# Editing a minibinder against Hfq

The target is the RNA-binding protein Hfq from Bacillota.

Target sequence: MSMKQPGLQEAYLNAMRKEKIPATFFLVNGFQMKGIVQAFDSFTIIIESGKDQDMIFKHAISTIIPVTPLRLSDLAVAEE

Starting binder sequence: SAKNALIVLVLKDELIPVAFAFTSAAEKLFKKDPDASDDDLEDAFDDAAKEFGIEDKELLKQIDALKKAFKAFKDAIRNGQNGILYNQ

Here is the predicted structure of the unmutated complex.
Amino acid sequence: MSMKQPGLQEAYLNAMRKEKIPATFFLVNGFQMKGIVQAFDSFTIIIESGKDQDMIFKHAISTIIPVTPLRLSDLAVAEE
Amino acid sequence: SAKNALIVLVLKDELIPVAFAFTSAAEKLFKKDPDASDDDLEDAFDDAAKEFGIEDKELLKQIDALKKAFKAFKDAIRNGQNGILYNQ
């Protein structure tokens, strides 16, 4: 599954943020981060991790696995 | 490597808008000059950060770390693509 379309990727992240869906973020350096998407822009994702926020560059993420699968049909509101 | 050390940054809430401003500054710079240097990026980041009026030493250290992180990932920003792939 690919999220290369900017509007679709934005819709996916926005749904995770709005629905407060916990996810595991697998990083290219082998680390895992768990949390809820709090904010994002074109290149960064801010996830909640306790008192402070963690910023992760999207390029450093290999895979995002939400605990509740998101249906792409429910994300039809995309900016293209 | 330094790139690995800068993959994840802990940010105070006050700096989230600064991080987004750095994205915008880098995108604007590379759109105008795809071959912009690290010095050009630094200048663009400093200009963007000035608008927030931050004087706190702890926050200024985080801004320095933020600048380094964005420079380490400048090629991704220049190319306009992230590498996120998700699984189910």

Every structure here is modeled, and every verdict on binding is a prediction drawn from those models rather than a measurement.

## Step 1

Q: The starting binder is the first parent sequence, the best design so far. How does K12W/F20Q/E27L compare?

A: It scores far below and is set aside. In the parent, binder K12 forms a salt bridge with target D52, F20 rests against target A39, F40, D41 and I46, and E27 meets target S42 and F43. The variant cannot be placed reliably, and no single edit can be blamed.

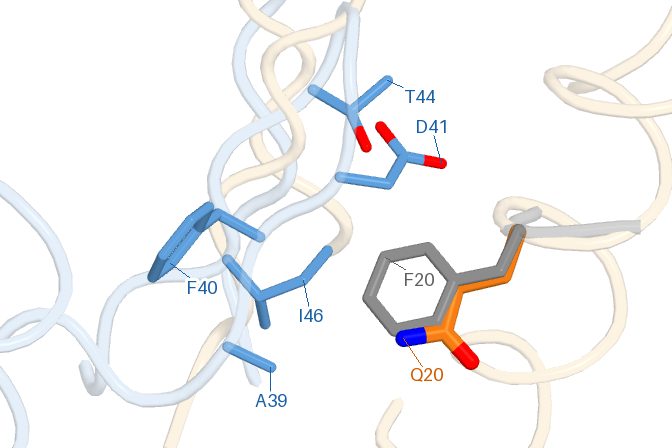
F20Q, laid onto the parent's pose, with the old side chain gray, the new one orange and target A39, F40, D41, T44 and I46 blue. These views use one predicted model apiece and draw its polar contacts as dashes; only those that persist from model to model count as bonds in the text.

## Step 2

Q: What does L9V do in the binder's strand?

A: It scores about level with the parent sequence, which stays. Both leucine and valine touch target M55 and share a backbone hydrogen bond with it, a bond that needs no particular side chain length.

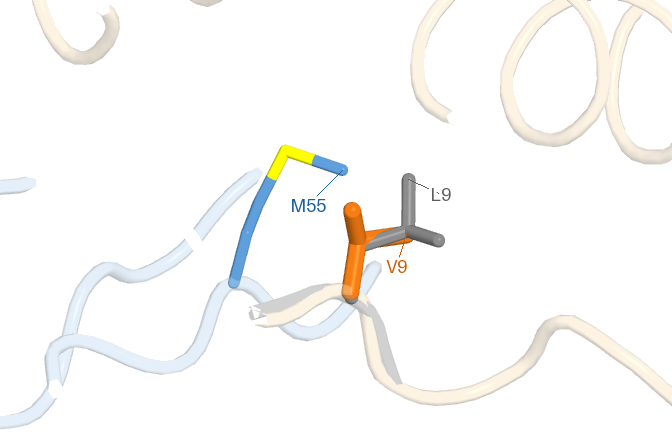
L9V beside target M55.

## Step 3

Q: How does F20I fare in the binder's second helix?

A: This edit scores far below the parent sequence and is dropped. Phenylalanine covers target A39, F40, D41 and I46, whereas the isoleucine variant has no dependable pose. Hydrophobicity alone seems insufficient, and the patch may need a broad, flat ring.

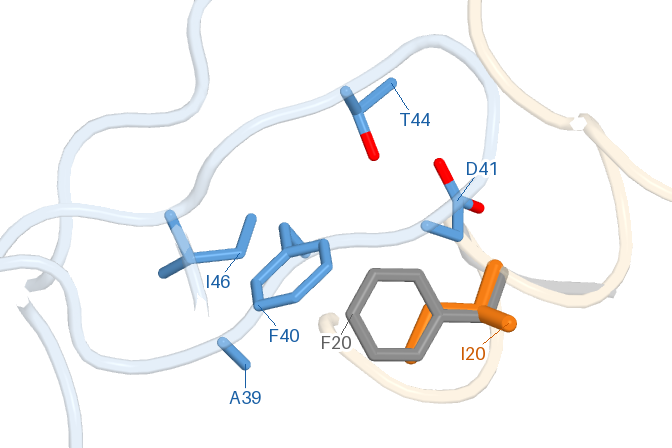
F20I, laid onto the parent's pose, near target A39, F40, D41 and I46.

## Step 4

Q: What follows from E27F, farther along that helix?

A: The variant scores far below the parent sequence, so E27 stays. The glutamate hydrogen-bonds to target S42 and leans on target F43. With phenylalanine, the binder's placement becomes uncertain. Ring bulk or the loss of a polar partner could be responsible.

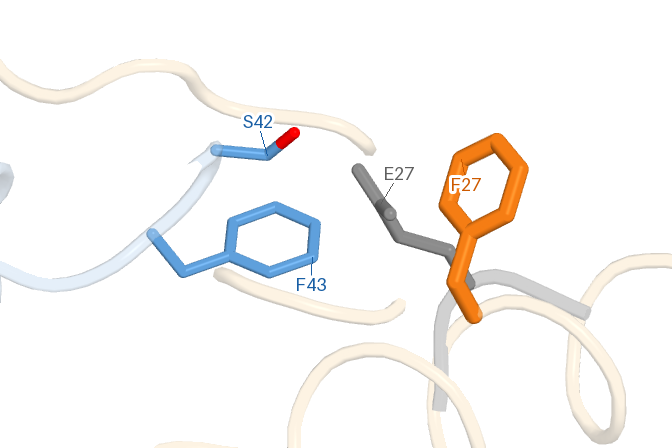
E27F beside target S42 and F43.

## Step 5

Q: How does I84W, in the binder's C-terminal loop, compare?

A: It scores far above the parent sequence and is carried forward. Isoleucine touches target K58 and I61. Tryptophan reaches target Q9, Y12, L13, I61 and I64, with a backbone hydrogen bond to Q9. Its large indole probably fills space between the target's helix and strand that isoleucine leaves open.

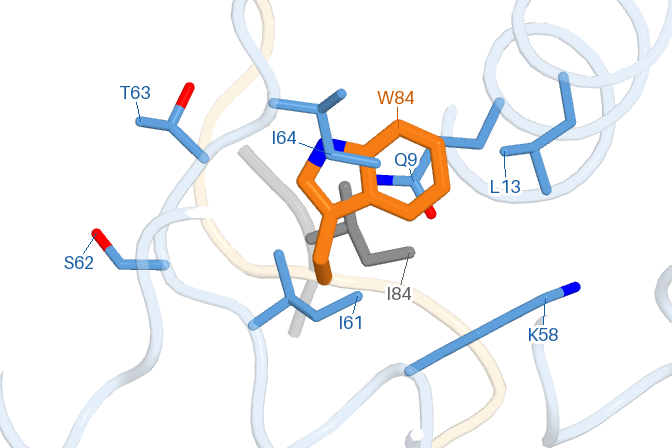
I84W among target Q9, L13, K58, I61 and I64.

## Step 6

Q: What is the effect of V10R in the binder's strand?

A: The result scores above the parent sequence and replaces it. Valine only rests against target D52, while arginine contacts both D52 and D54 and forms salt bridges with them. A long, positive side chain appears to suit this acidic spot.

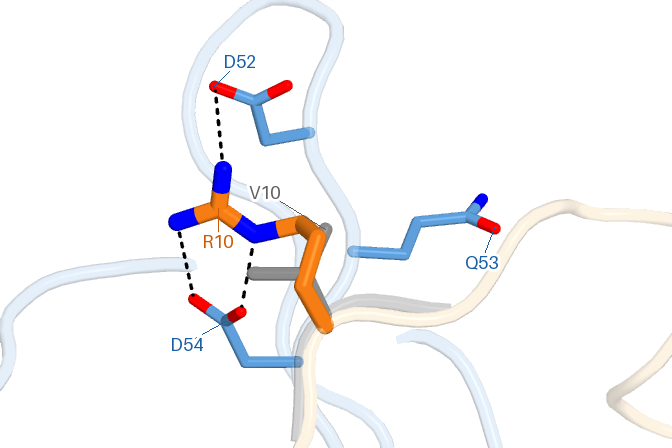
V10R with target D52, Q53 and D54.

## Step 7

Q: With W84 and R10 in the binder, how does L9V fare?

A: It roughly ties with the parent sequence and is not kept. The backbone bond and packing with target M55 persist. Binder V8 gains a contact with target I56, to no clear benefit.

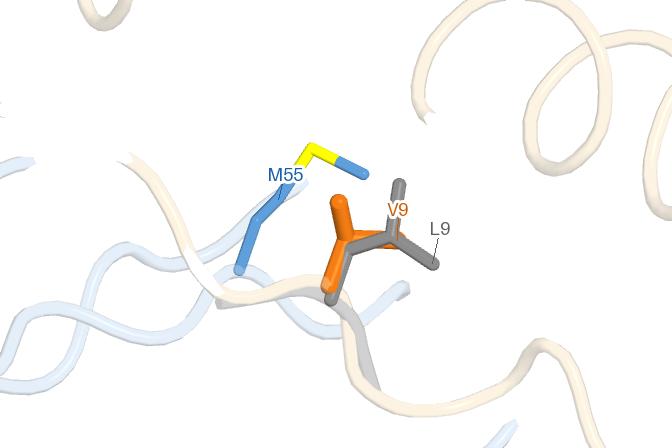
L9V next to target M55.

## Step 8

Q: What happens with W84F in the binder's terminal loop?

A: It scores below the parent sequence, and tryptophan remains. Phenylalanine still touches target Q9 but loses the hydrogen bond to it, along with packing on Y12, L13, I61 and I64. Binder Y86 also loses its backbone bond to target S62. The smaller ring seems less able to anchor the loop.

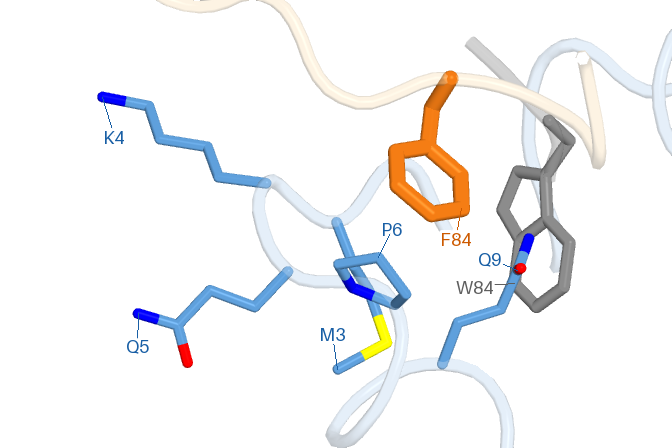
W84F, with the old binder laid onto the new pose, near target M3, K4, Q5, P6 and Q9.

## Step 9

Q: Where does F20R, in the binder's second helix, rank?

A: It scores far below the parent sequence and is discarded. Arginine forms a salt bridge with target D41 but gives up A39, F40 and I46. Neither that bridge nor a new backbone hydrogen bond from binder N82 to target K58 appears to repay the lost packing.

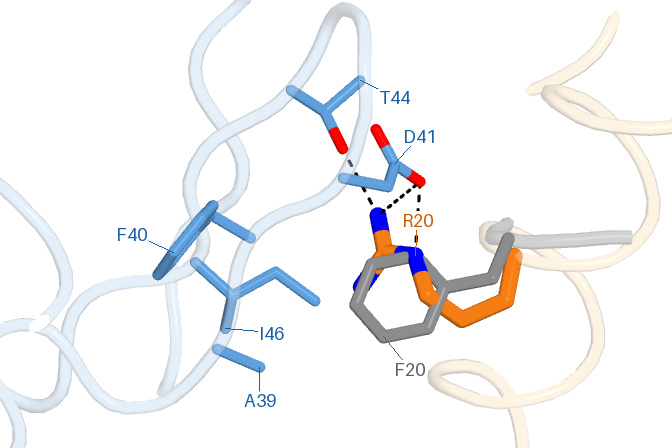
F20R with target A39, F40, D41 and I46.

## Step 10

Q: L9V/L11M/F73N alters the binder's strand and fourth helix. What is the outcome?

A: The combination scores above the parent sequence, and all three edits are carried forward. Binder V9 keeps leucine's contacts with target M55. Binder M11 retains the backbone bond to target Q53, but its side chain meets I46 instead of M55. Binder N73 still touches target F57 and trades packing on H59 for a hydrogen bond.

Elsewhere, binder N4 gains target N29 and F31, and binder I7 pairs its backbone with target F57. Binder R10 loses its salt bridge to target D52, and binder D13 and E27 lose hydrogen bonds to target Q53 and S42, respectively. L9V alone is neutral, which points toward the other edits, but their shares cannot be separated.

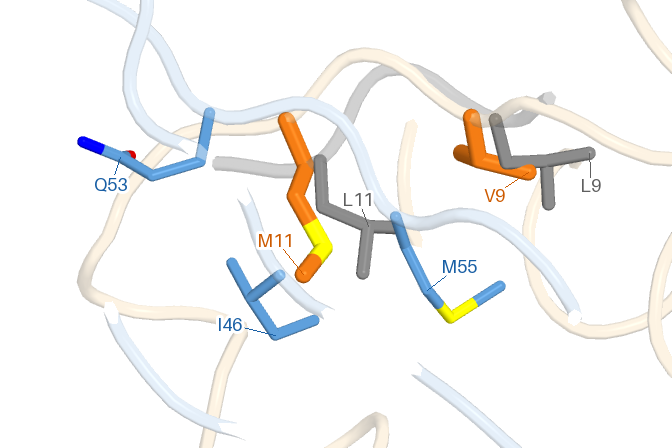
L11M and L9V with target I46, Q53 and M55.

## Step 11

Q: What does I7S do in the binder's first helix?

A: It scores about the same as the parent sequence, which stands. Serine keeps the backbone bond to target F57 but loses isoleucine's contact with A60, and binder A69 slips off target F57. Those packing contacts seem dispensable here.

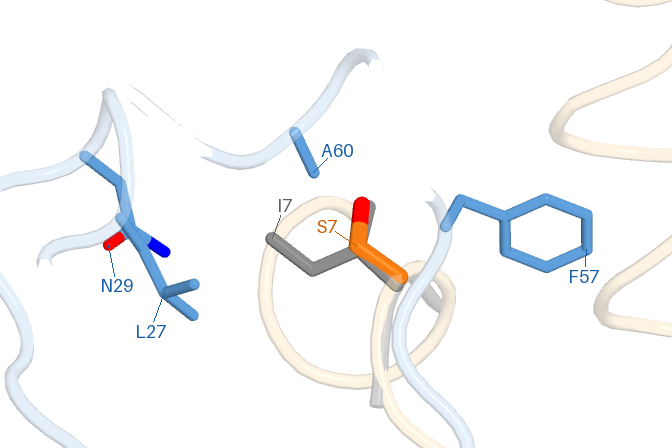
I7S near target L27, N29, F57 and A60.

## Step 12

Q: How does N87A, near the binder's C-terminus, compare?

A: It comes out about even with the parent sequence and is not adopted. A hydrogen bond to target Q9 gives way to packing on Y12. Binder Y86 and Q88 gain backbone bonds to target I64, while Y86 loses one to target T63. The tail may have several comparable arrangements.

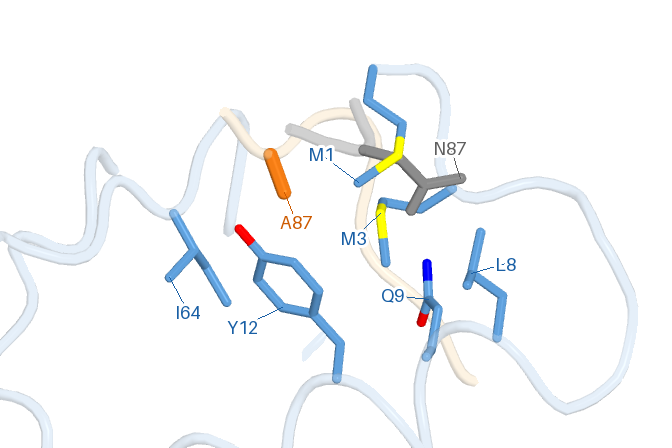
N87A near target L8, Q9, Y12 and I64.

## Step 13

Q: What comes of E27V in the binder's second helix?

A: The variant scores on a par with the parent sequence, so glutamate stays. Both residues lean on target F43, though binder Q88 loses its contact with target Y12. This parent already lacks the bond to target S42, so either that difference or valine's smaller size could explain the contrast with E27F.

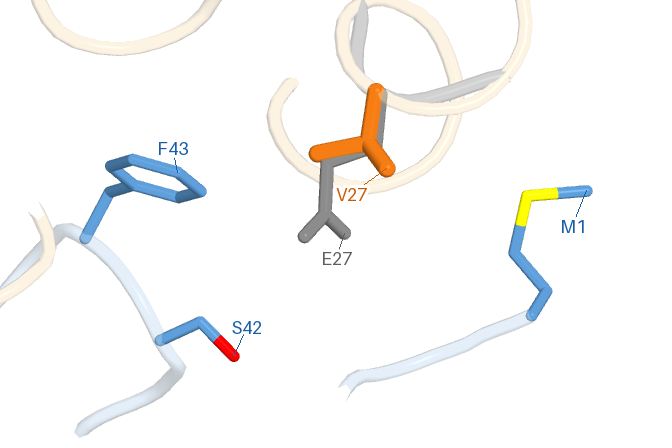
E27V beside target S42 and F43.

## Step 14

Q: How does L85I fare in the binder's terminal loop?

A: It scores level with the parent sequence and is left out. Either isomer bonds through its backbone to target I61 and touches S62. An added contact between binder Y86 and target S62 makes no evident difference.

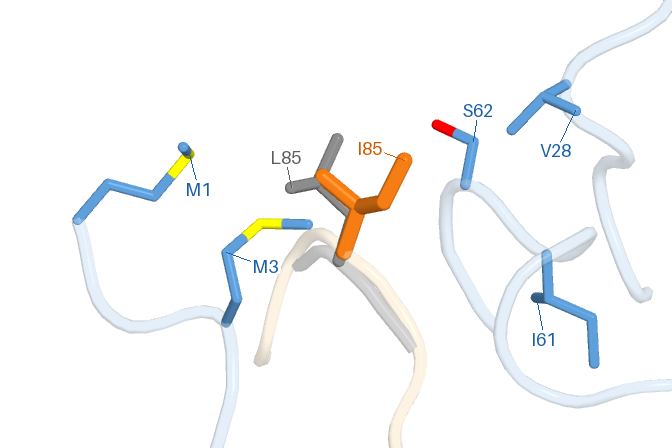
L85I near target V28, I61 and S62.

## Step 15

Q: F20P/A76G/N82R changes two binder helices and the terminal loop. Where does it rank?

A: It scores far below the parent sequence and is rejected. Binder P20 loses the patch around target F40, G76 only grazes target H59 where alanine rested against it, and R82 loses asparagine's contact with target F43. The binder also shifts, and its K12 no longer bridges to target D52. Proline and glycine can both destabilize helices, and earlier steps make losing F20 a likely cause, though no edit is isolated here.

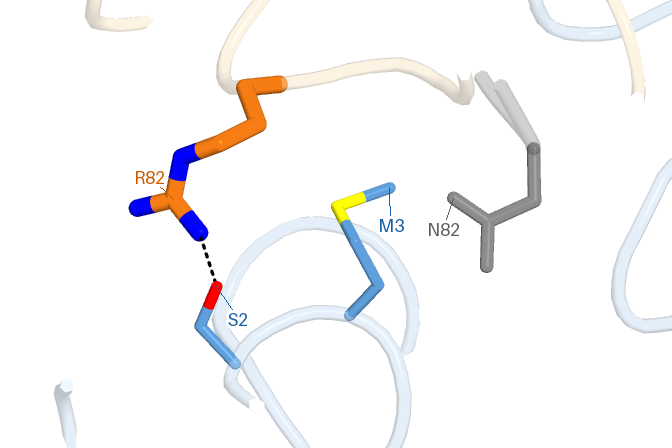
N82R, with the old binder laid onto the new pose, near target S2 and M3.

## Step 16

Q: What results from I7V/M11I/F45L, in the binder's first helix, strand and third helix?

A: The trio roughly matches the parent sequence, which is retained. Binder V7 preserves the contacts with target F57 and A60. Binder I11 keeps the backbone bond to target Q53 but loses I46, suggesting that methionine's reach is not essential. Binder position 45 has no lasting target contact with either residue.

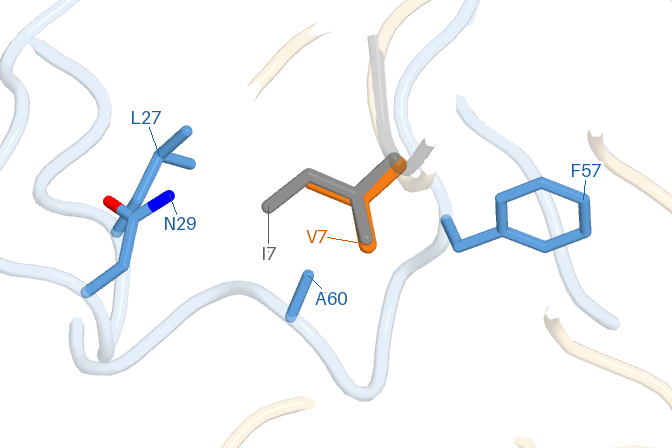
I7V near target L27, N29, F57 and A60.

## Step 17

Q: N4S/L85F/Y86A edits both ends of the binder. How does it compare?

A: It scores about level, leaving the parent sequence in place. Binder S4 loses target N29 and F31, and binder F85 keeps its backbone bond to target I61 but leaves S62. Binder A86 loses the bonds to target S62 and T63, as does binder N87 its bond to target Q9. The contacts do not explain why these losses cost so little.

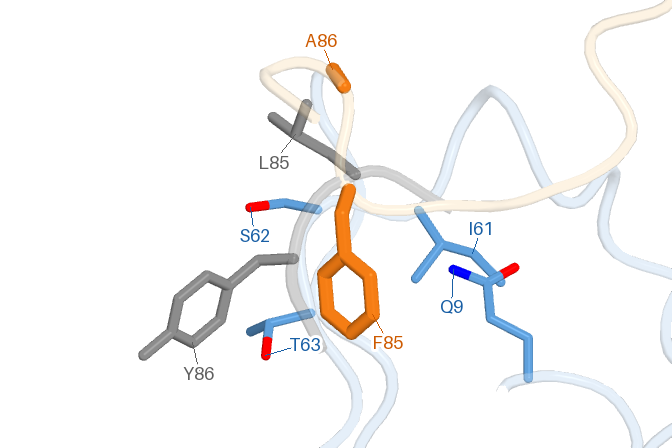
L85F and Y86A with target Q9, I61, S62 and T63.

## What this target wants

The best design of the series comes from step 10. It carries L9V/V10R/L11M/F73N/I84W and scores far above the start, with a confidently predicted interface.

Final binder sequence: SAKNALIVVRMKDELIPVAFAFTSAAEKLFKKDPDASDDDLEDAFDDAAKEFGIEDKELLKQIDALKKAFKANKDAIRNGQNGWLYNQ

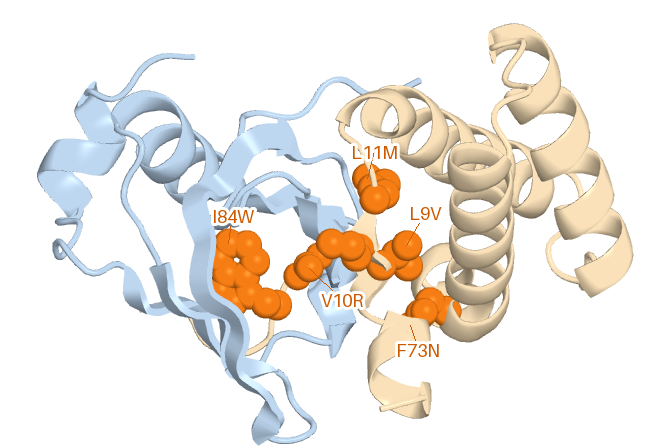
The final complex, with the target pale blue, the binder pale orange and the side chains that differ from the start as orange spheres.

The predictions favor two aromatic anchors on the binder: phenylalanine at position 20, over target A39, F40, D41 and I46, and tryptophan at 84, against target Q9, Y12, L13, I61 and I64. They also favor arginine at binder position 10, facing the acidic target residues D52 and D54.

Binder positions 7, 9, 11 and 85 pair their backbones with target F57, M55, Q53 and I61, respectively. Positions 9, 11 and 85 accept the hydrophobic alternatives tried, and position 7 accepts even serine. Asparagine at binder position 73, bonded to target H59, is supported only as part of a combination.

For predicted binding, avoid replacing binder F20, even with an aliphatic residue or a salt bridge partner, and avoid shrinking W84. At binder position 27, the models accept glutamate or valine and disfavor phenylalanine.